Engineer: The target is the B5 domain of the phenylalanine--tRNA ligase beta subunit from Mycoplasmopsis pulmonis.

Target sequence: DKKESFNFVWEDLNKFLNTDVKKMPHFNRVLKSLNILGFEFKDNKVYLPTYRHDIEHVQDILEEFLRFYGYENLVF

Starting nanobody, numbered sequentially: QLQLVESGGGLVQAGGSLRLSCTASGSTLIMGWFRQGPGKEREFVAVIFVRTGKAYYVDSVKGRFTISRDNAKNTLYLQMNSLKSEDTAVYYCAARTLEDLLQGYWGKGTRVTVSS

Computed backbone of the complex, before any changes:
């Protein structure tokens, strides 16, 4: 079947991390890791790996990003 | 407007256990525990993503601490086992809500002292 997608820009994560996420150290390395897992980020959308039916919202993308980057970077 | 109330802190001997609780006055998306030890900066301990139930921990507490949540009670727990003196800290509950994604909320903290 077709890959599922939803609207997403990296700026959606900035408030959770209190910084411009695309300017964070190691952002490109984390992005590459997500690409290897089958995520694609283009045209203001995220395209999900076909086996990931549990990803529905921006906070799910945040969770995936932080798995590689480190959860200590969450801001409250 | 979201209020977080911690409880369960106290004095315990090294090797012992404590369970911290944090009751939220409303719905939450992400909840976590942070701690600040004497003379140290506040540090991340654990987080749970409420929708999925997935939990993540700082390496120093893995295998000893368990974060969990009772959805019916809007209550976050931190089960702390095999406590060490280095775990001595004020423990803070933190949360974000769906209604106000731009603002995080903090409790006032509960003190945990681990005696050797």
């Amino acid at each position: 079947d077709k890959k599922e997608s939803f609207n997403f820009v990296w700026e959606d994560l900035n408030k959770f991390l209190n910084t411009d996420v695309k300017k964070m150290p190691h952002f490109n390395r984390v992005l590459k890791s997500l690409n290897i897992l089958g995520f694609e980020f283009k045209d203001n959308k995220v395209y999900l790996p076909t086996y990931r039916h549990d990803i529905e919202h921006v906070q799910d993308i945040l969770e995936e990003f932080l798995r590689f980057y480190g959860y200590e970077n969450l801001v409250f | 407007q979201l209020q977080l109330v911690e409880s369960g802190g106290g004095l315990v001997q090294a090797g012992g256990s404590l369970r911290l609780s944090c009751t939220a006055s409303g719905s939450t998306l992400i909840m976590g525990w942070f701690r600040q030890g004497p003379g140290k900066e506040r540090e991340f301990v654990a987080v749970i993503f409420v929708r999925t139930g997935k939990a993540y921990y700082v390496d120093s507490v893995k295998g000893r601490f368990t974060i969990s949540r009772d959805n019916a009670k809007n209550t976050l727990y931190l089960q702390m086992n095999s406590l060490k003196s280095e775990d001595t800290a004020v423990y803070y509950c933190a949360a974000r809500t769906l209604e106000d994604l731009l603002q995080g909320y903090w409790g006032k903290g509960t003190r945990v002292t681990v005696s050797s």

Analyst: All structures and outcomes here are computed predictions, not measurements.

Engineer: What does V47L do to the binder?

Analyst: The starting design has no reliable pose, so V47's contacts are unknown. The mutation is computed to be unfavorable. The mutant can't be placed reliably either, leaving the cause unclear.

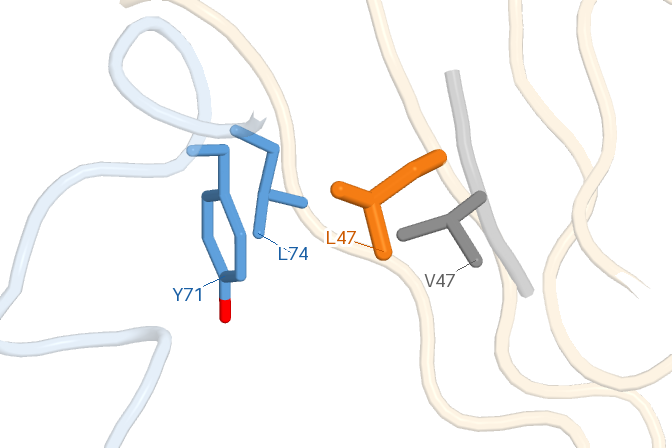
V47L near target Y71 and L74, with the old side chain gray, the new one orange and target residues blue. The close-ups each come from a single predicted structure, whose polar contacts are dashed; the text counts only contacts that most of the models share.

Engineer: And I30A?

Analyst: I30 likewise has no trustworthy contacts. Trimming it is computed to be unfavorable, and the pose remains too uncertain to say why.

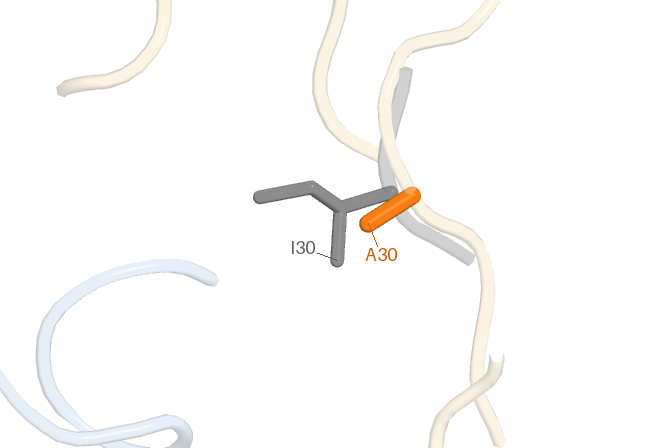
I30A, with the old binder overlaid on the new pose and no target residue close enough to draw.

Engineer: What about G104Y?

Analyst: G104's partners are also unknown. Tyrosine is computed to be unfavorable, again without a dependable structure to explain it. The start remains the running best.

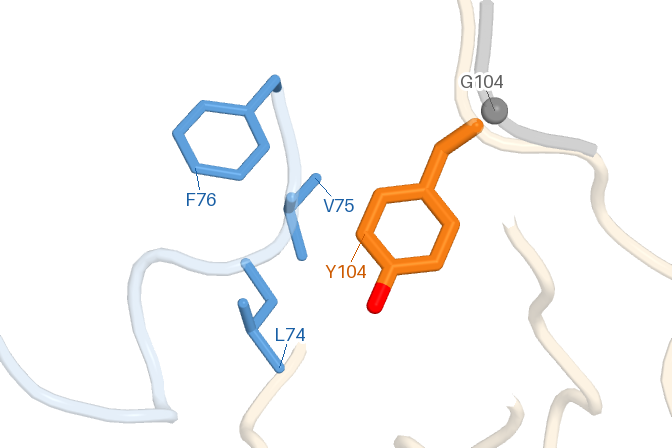
G104Y near target L74, V75 and F76, with the old binder overlaid on the new pose.

Engineer: How does T52R fare?

Analyst: T52 has no assignable contacts. Arginine is computed to be strongly favorable and enters the running best. The binder now has a credible pose, with its R52 forming salt bridges to target D54, D60, E63 and E64 and a hydrogen bond to D60's backbone. Matching this acidic cluster probably outweighs repulsion from the target's own R52 nearby.

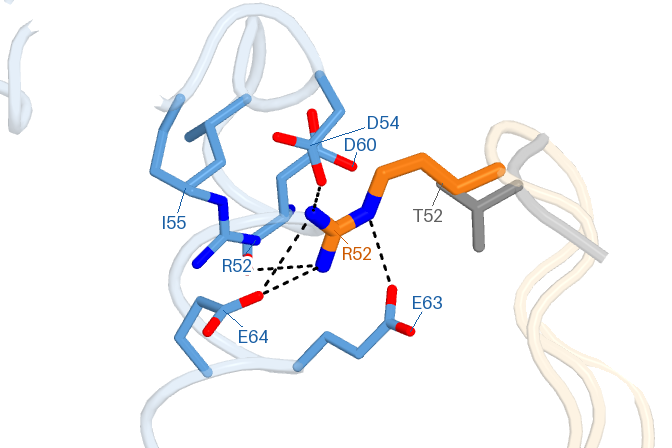
T52R among target R52, D54, D60, E63 and E64.

Engineer: What happens with L29F+L101I?

Analyst: Binder L29 grazes target Q59, and L101 rests on target K15. The pair is computed to be unfavorable. The pose shifts: F29 meets target L62 and E63, while I101 contacts target F16, L17, L62 and L66, adding a backbone hydrogen bond to F16. Despite further gains elsewhere, binder I30 leaves target F16, L74 and F76, which may be the greater cost.

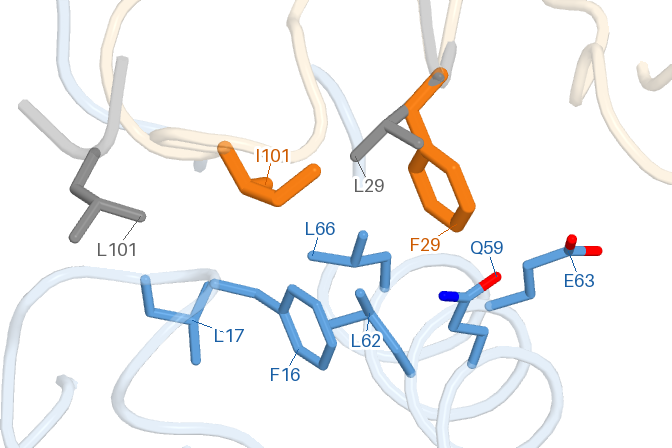
L29F+L101I near target F16, L17, L62 and E63, with the old binder overlaid on the new pose.

Engineer: And R51A+R52S?

Analyst: Binder R51 forms salt bridges with target E56 and D60, lies against H57 and hydrogen-bonds to D54's backbone. Binder R52 engages the acidic cluster. Replacing both is computed to be strongly unfavorable. No reliable pose survives, plausibly because short, neutral side chains cannot complement those acids.

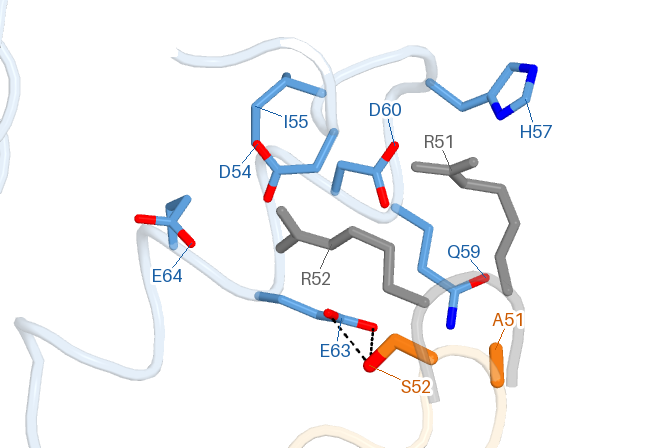
R51A+R52S near target D54, H57, D60, E63 and E64.

Engineer: What does F49D+R52F do?

Analyst: Binder F49 sits against target L62, E63, Y71 and L74, while binder R52 pairs with the acids. This mutant is computed to be strongly unfavorable, and its placement becomes uncertain. Removing a positive charge and adding a negative one beside an acidic surface could both hurt, but their shares can't be separated.

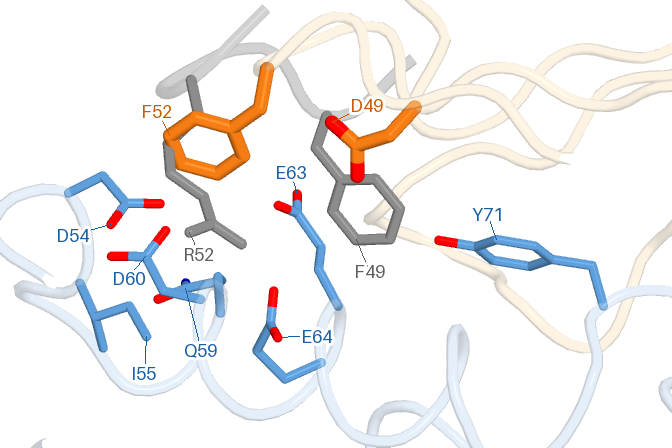
F49D+R52F near target D54, D60, E63, E64 and Y71.

Engineer: How about R96K?

Analyst: Binder R96 hydrogen-bonds to the backbones of target K15 and V75 and leans on F16 and F76. The swap is computed to be about neutral and isn't kept. Lysine retains all but the K15 bond, and binder L102 gains contact with K15, perhaps compensating.

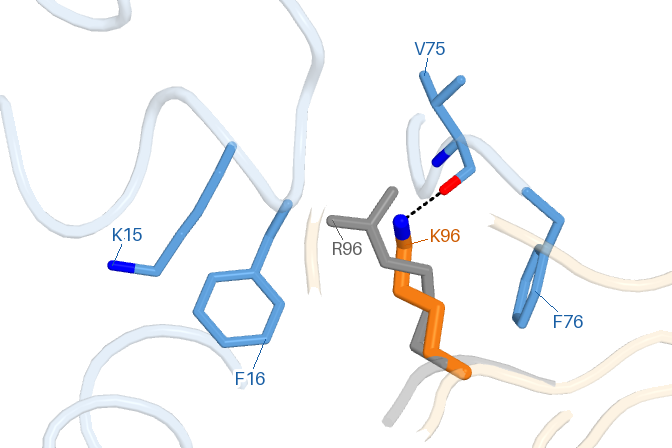
R96K beside target K15, F16, V75 and F76.

Engineer: What comes of K54R?

Analyst: Binder K54 rests against target E63. Arginine is computed to be favorable and joins T52R in the running best. It keeps that contact and adds a salt bridge to target D54, despite lying near target R52. Its broader charged tip probably reaches the acids more easily.

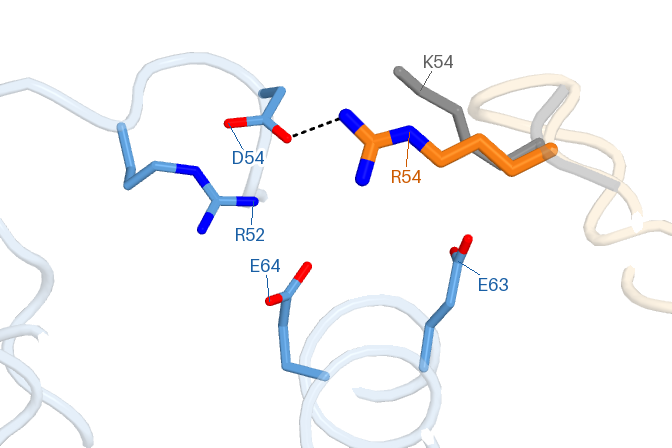
K54R beside target R52, D54, E63 and E64.

Engineer: And R96K on this background?

Analyst: Binder R96 still touches target K15, F16, V75 and F76. Again the change is computed to be about neutral, so arginine stays. Lysine keeps only the V75 bond and F76 contact, and some packing on target L74 and E63 disappears elsewhere. The contacts don't explain why these losses are tolerated.

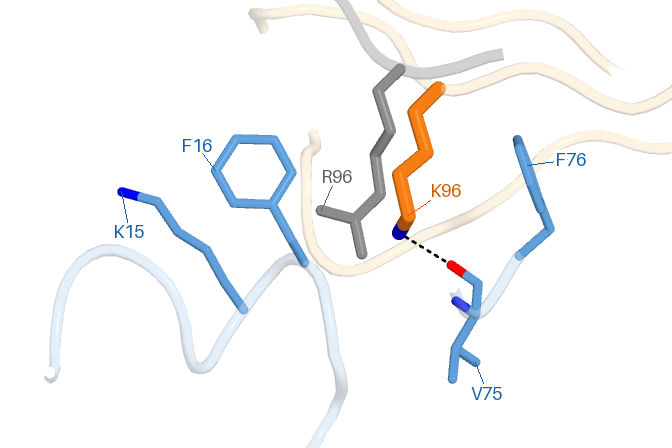
R96K with target K15, F16, V75 and F76.

Engineer: What does R51S do alone?

Analyst: Binder R51 bridges target E56 and D60 and contacts D54 and H57. Serine is computed to be strongly unfavorable. It only brushes target Q59 and D60, while binder I30 and F49 lose target L74, and binder R52 loses its backbone bond to D60. R51 thus looks like an anchor that the neighboring arginines cannot replace.

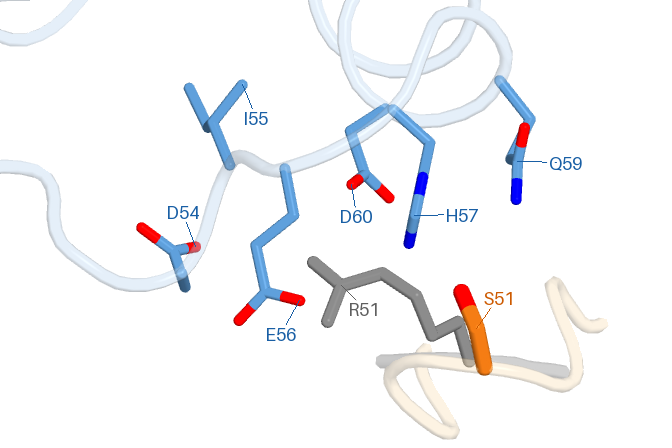
R51S near target D54, E56, H57, Q59 and D60.

Engineer: And R51S+R52S?

Analyst: Together these binder arginines pair with target D54, E56, D60, E63 and E64. The double mutant is computed to be strongly unfavorable. S51 hydrogen-bonds to target D60 and S52 to E63, which also gains a salt bridge from binder R54. Those bonds apparently cannot replace the wider charged network.

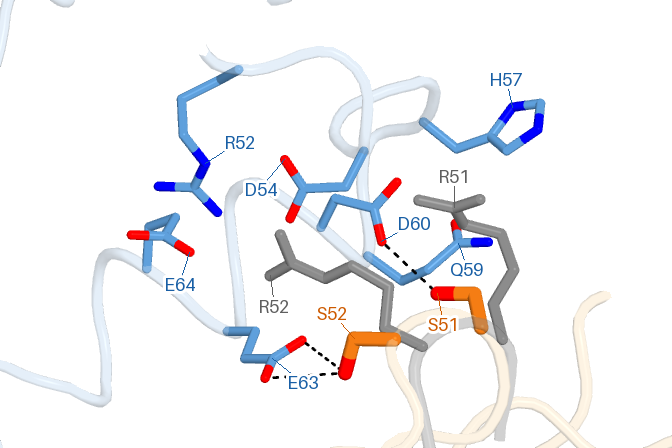
R51S+R52S near target D54, D60, E63 and E64.

Engineer: How does L29T+L102A turn out?

Analyst: In the running best, L29 contacts target F16 and Q59, and L102 skims target K15. The pair is computed to be favorable, and both are carried forward. T29 hydrogen-bonds to Q59 and A102 settles against K15, although binder I30 loses target L74 and binder L101 loses K15. A polar partner may suit Q59, and alanine may fit more snugly, but neither mutation can be credited alone.

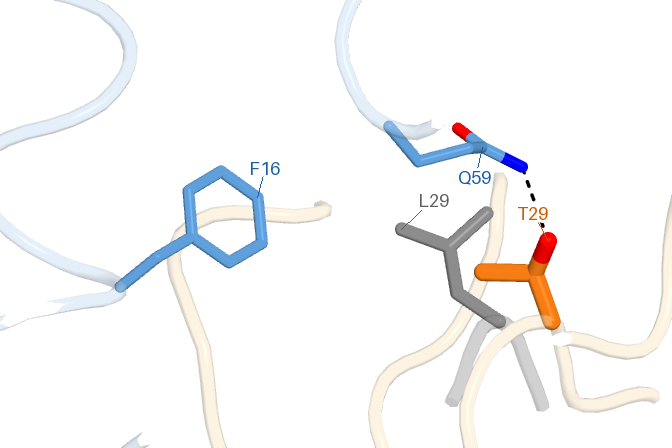
L29T beside target F16 and Q59.

Engineer: What about R52S+R96K?

Analyst: Binder R52 holds the acidic cluster, and R96 touches target K15, F16, V75 and F76. The combination is computed to be unfavorable. S52 hydrogen-bonds to target E63, and K96 keeps V75 and F76. Binder R54 gains salt bridges to target D60 and E63, perhaps softening the loss, while binder R51 loses its bonds to D54 and E56. Since R96K alone is neutral on earlier backgrounds, R52S is the likelier cause.

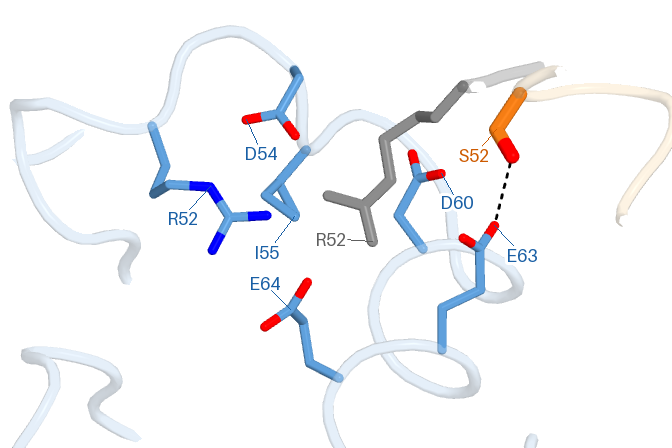
R52S among target R52, D54, D60, E63 and E64.

Engineer: What happens with G104L?

Analyst: Binder G104 lies at the edge of target F76. Leucine is computed to be strongly unfavorable. It packs against F76, but binder R96 loses contact with that residue and binder W106 loses its hydrogen bond to F76's backbone. The added bulk probably displaces better partners.

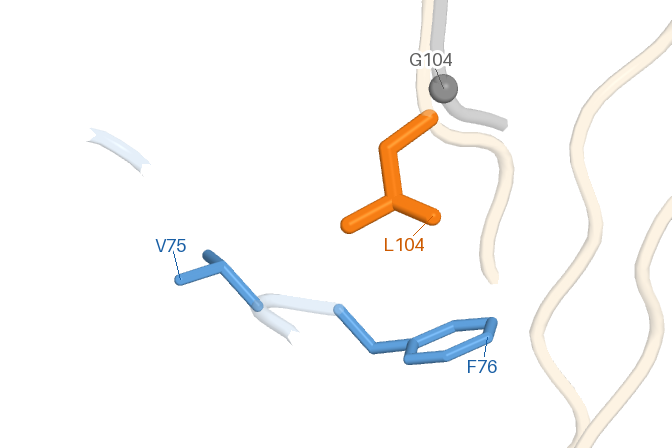
G104L beside target V75 and F76.

Engineer: And R51N+R96Y?

Analyst: Binder R51 pairs with target E56 and D60, while R96 reaches target F16, F76 and the K15 and V75 backbones. The mutant is computed to be strongly unfavorable and has no dependable pose. Judging from R51S, losing R51 could suffice, so tyrosine's own effect is unknown.

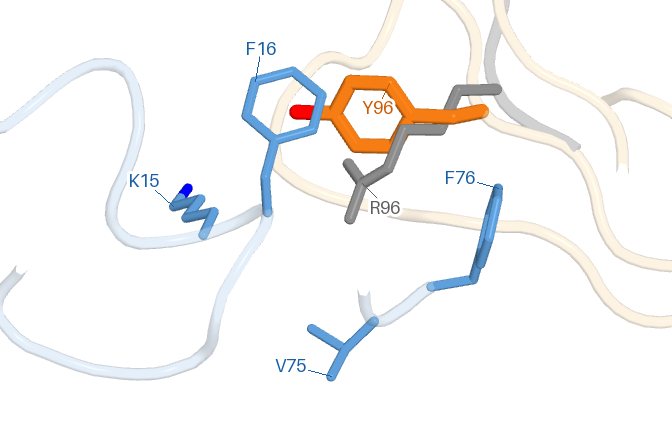
R96Y near target K15, F16, V75 and F76, with the mutant overlaid on the earlier design's pose.

Engineer: What does I30V do?

Analyst: Binder I30 nestles against target F16 and F76. Valine is computed to be strongly unfavorable. It keeps F76 but loses F16, and binder V47 loses target L74. Isoleucine's extra carbon may be needed to span both rings.

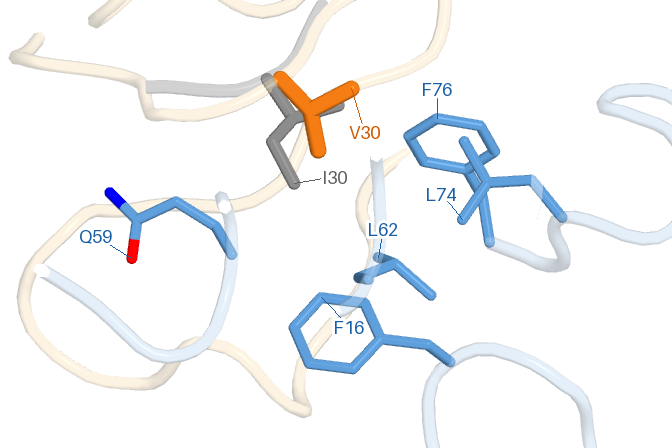
I30V near target F16, L74 and F76.

Engineer: Which design ranks highest overall?

Analyst: The one carrying L29T+T52R+K54R+L102A. It is computed to be strongly favorable relative to the start, with a confidently predicted interface.

Its sequence: QLQLVESGGGLVQAGGSLRLSCTASGSTTIMGWFRQGPGKEREFVAVIFVRRGRAYYVDSVKGRFTISRDNAKNTLYLQMNSLKSEDTAVYYCAARTLEDLAQGYWGKGTRVTVSS

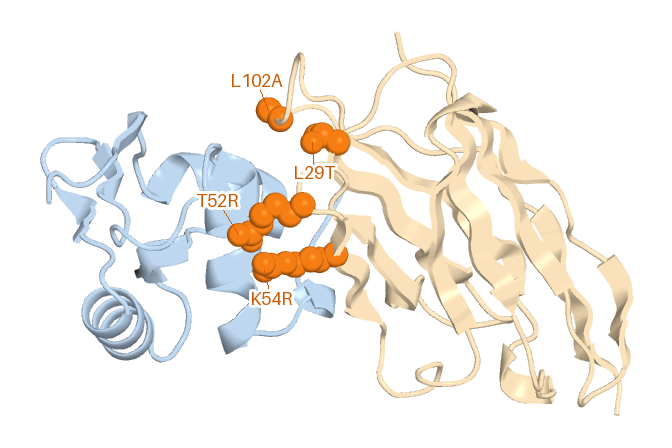
The final complex, with the target pale blue, the binder pale orange and side chains that differ from the start as orange spheres.

Engineer: What does this target want from a binder?

Analyst: The predictions favor arginines at binder positions 51, 52 and 54, facing the target's acidic D54, E56, D60, E63 and E64, with the largest effects at 51 and 52. They also favor isoleucine at binder position 30, spanning target F16 and F76, and glycine at 104, apparently leaving room for binder R96 and W106 around F76. Lysine at 96 does about as well on its own. Threonine at 29 and alanine at 102 are favored as a pair. Binder F44, V47, F49 and Y56 cover the surface around target Y71 and L74, though their individual importance is less clear.

The predictions argue against removing the positive charges at 51 and 52, shortening I30 or adding bulk at 104. Extra packing is also suspect when it shifts the binder off its existing contacts, as with L29F+L101I.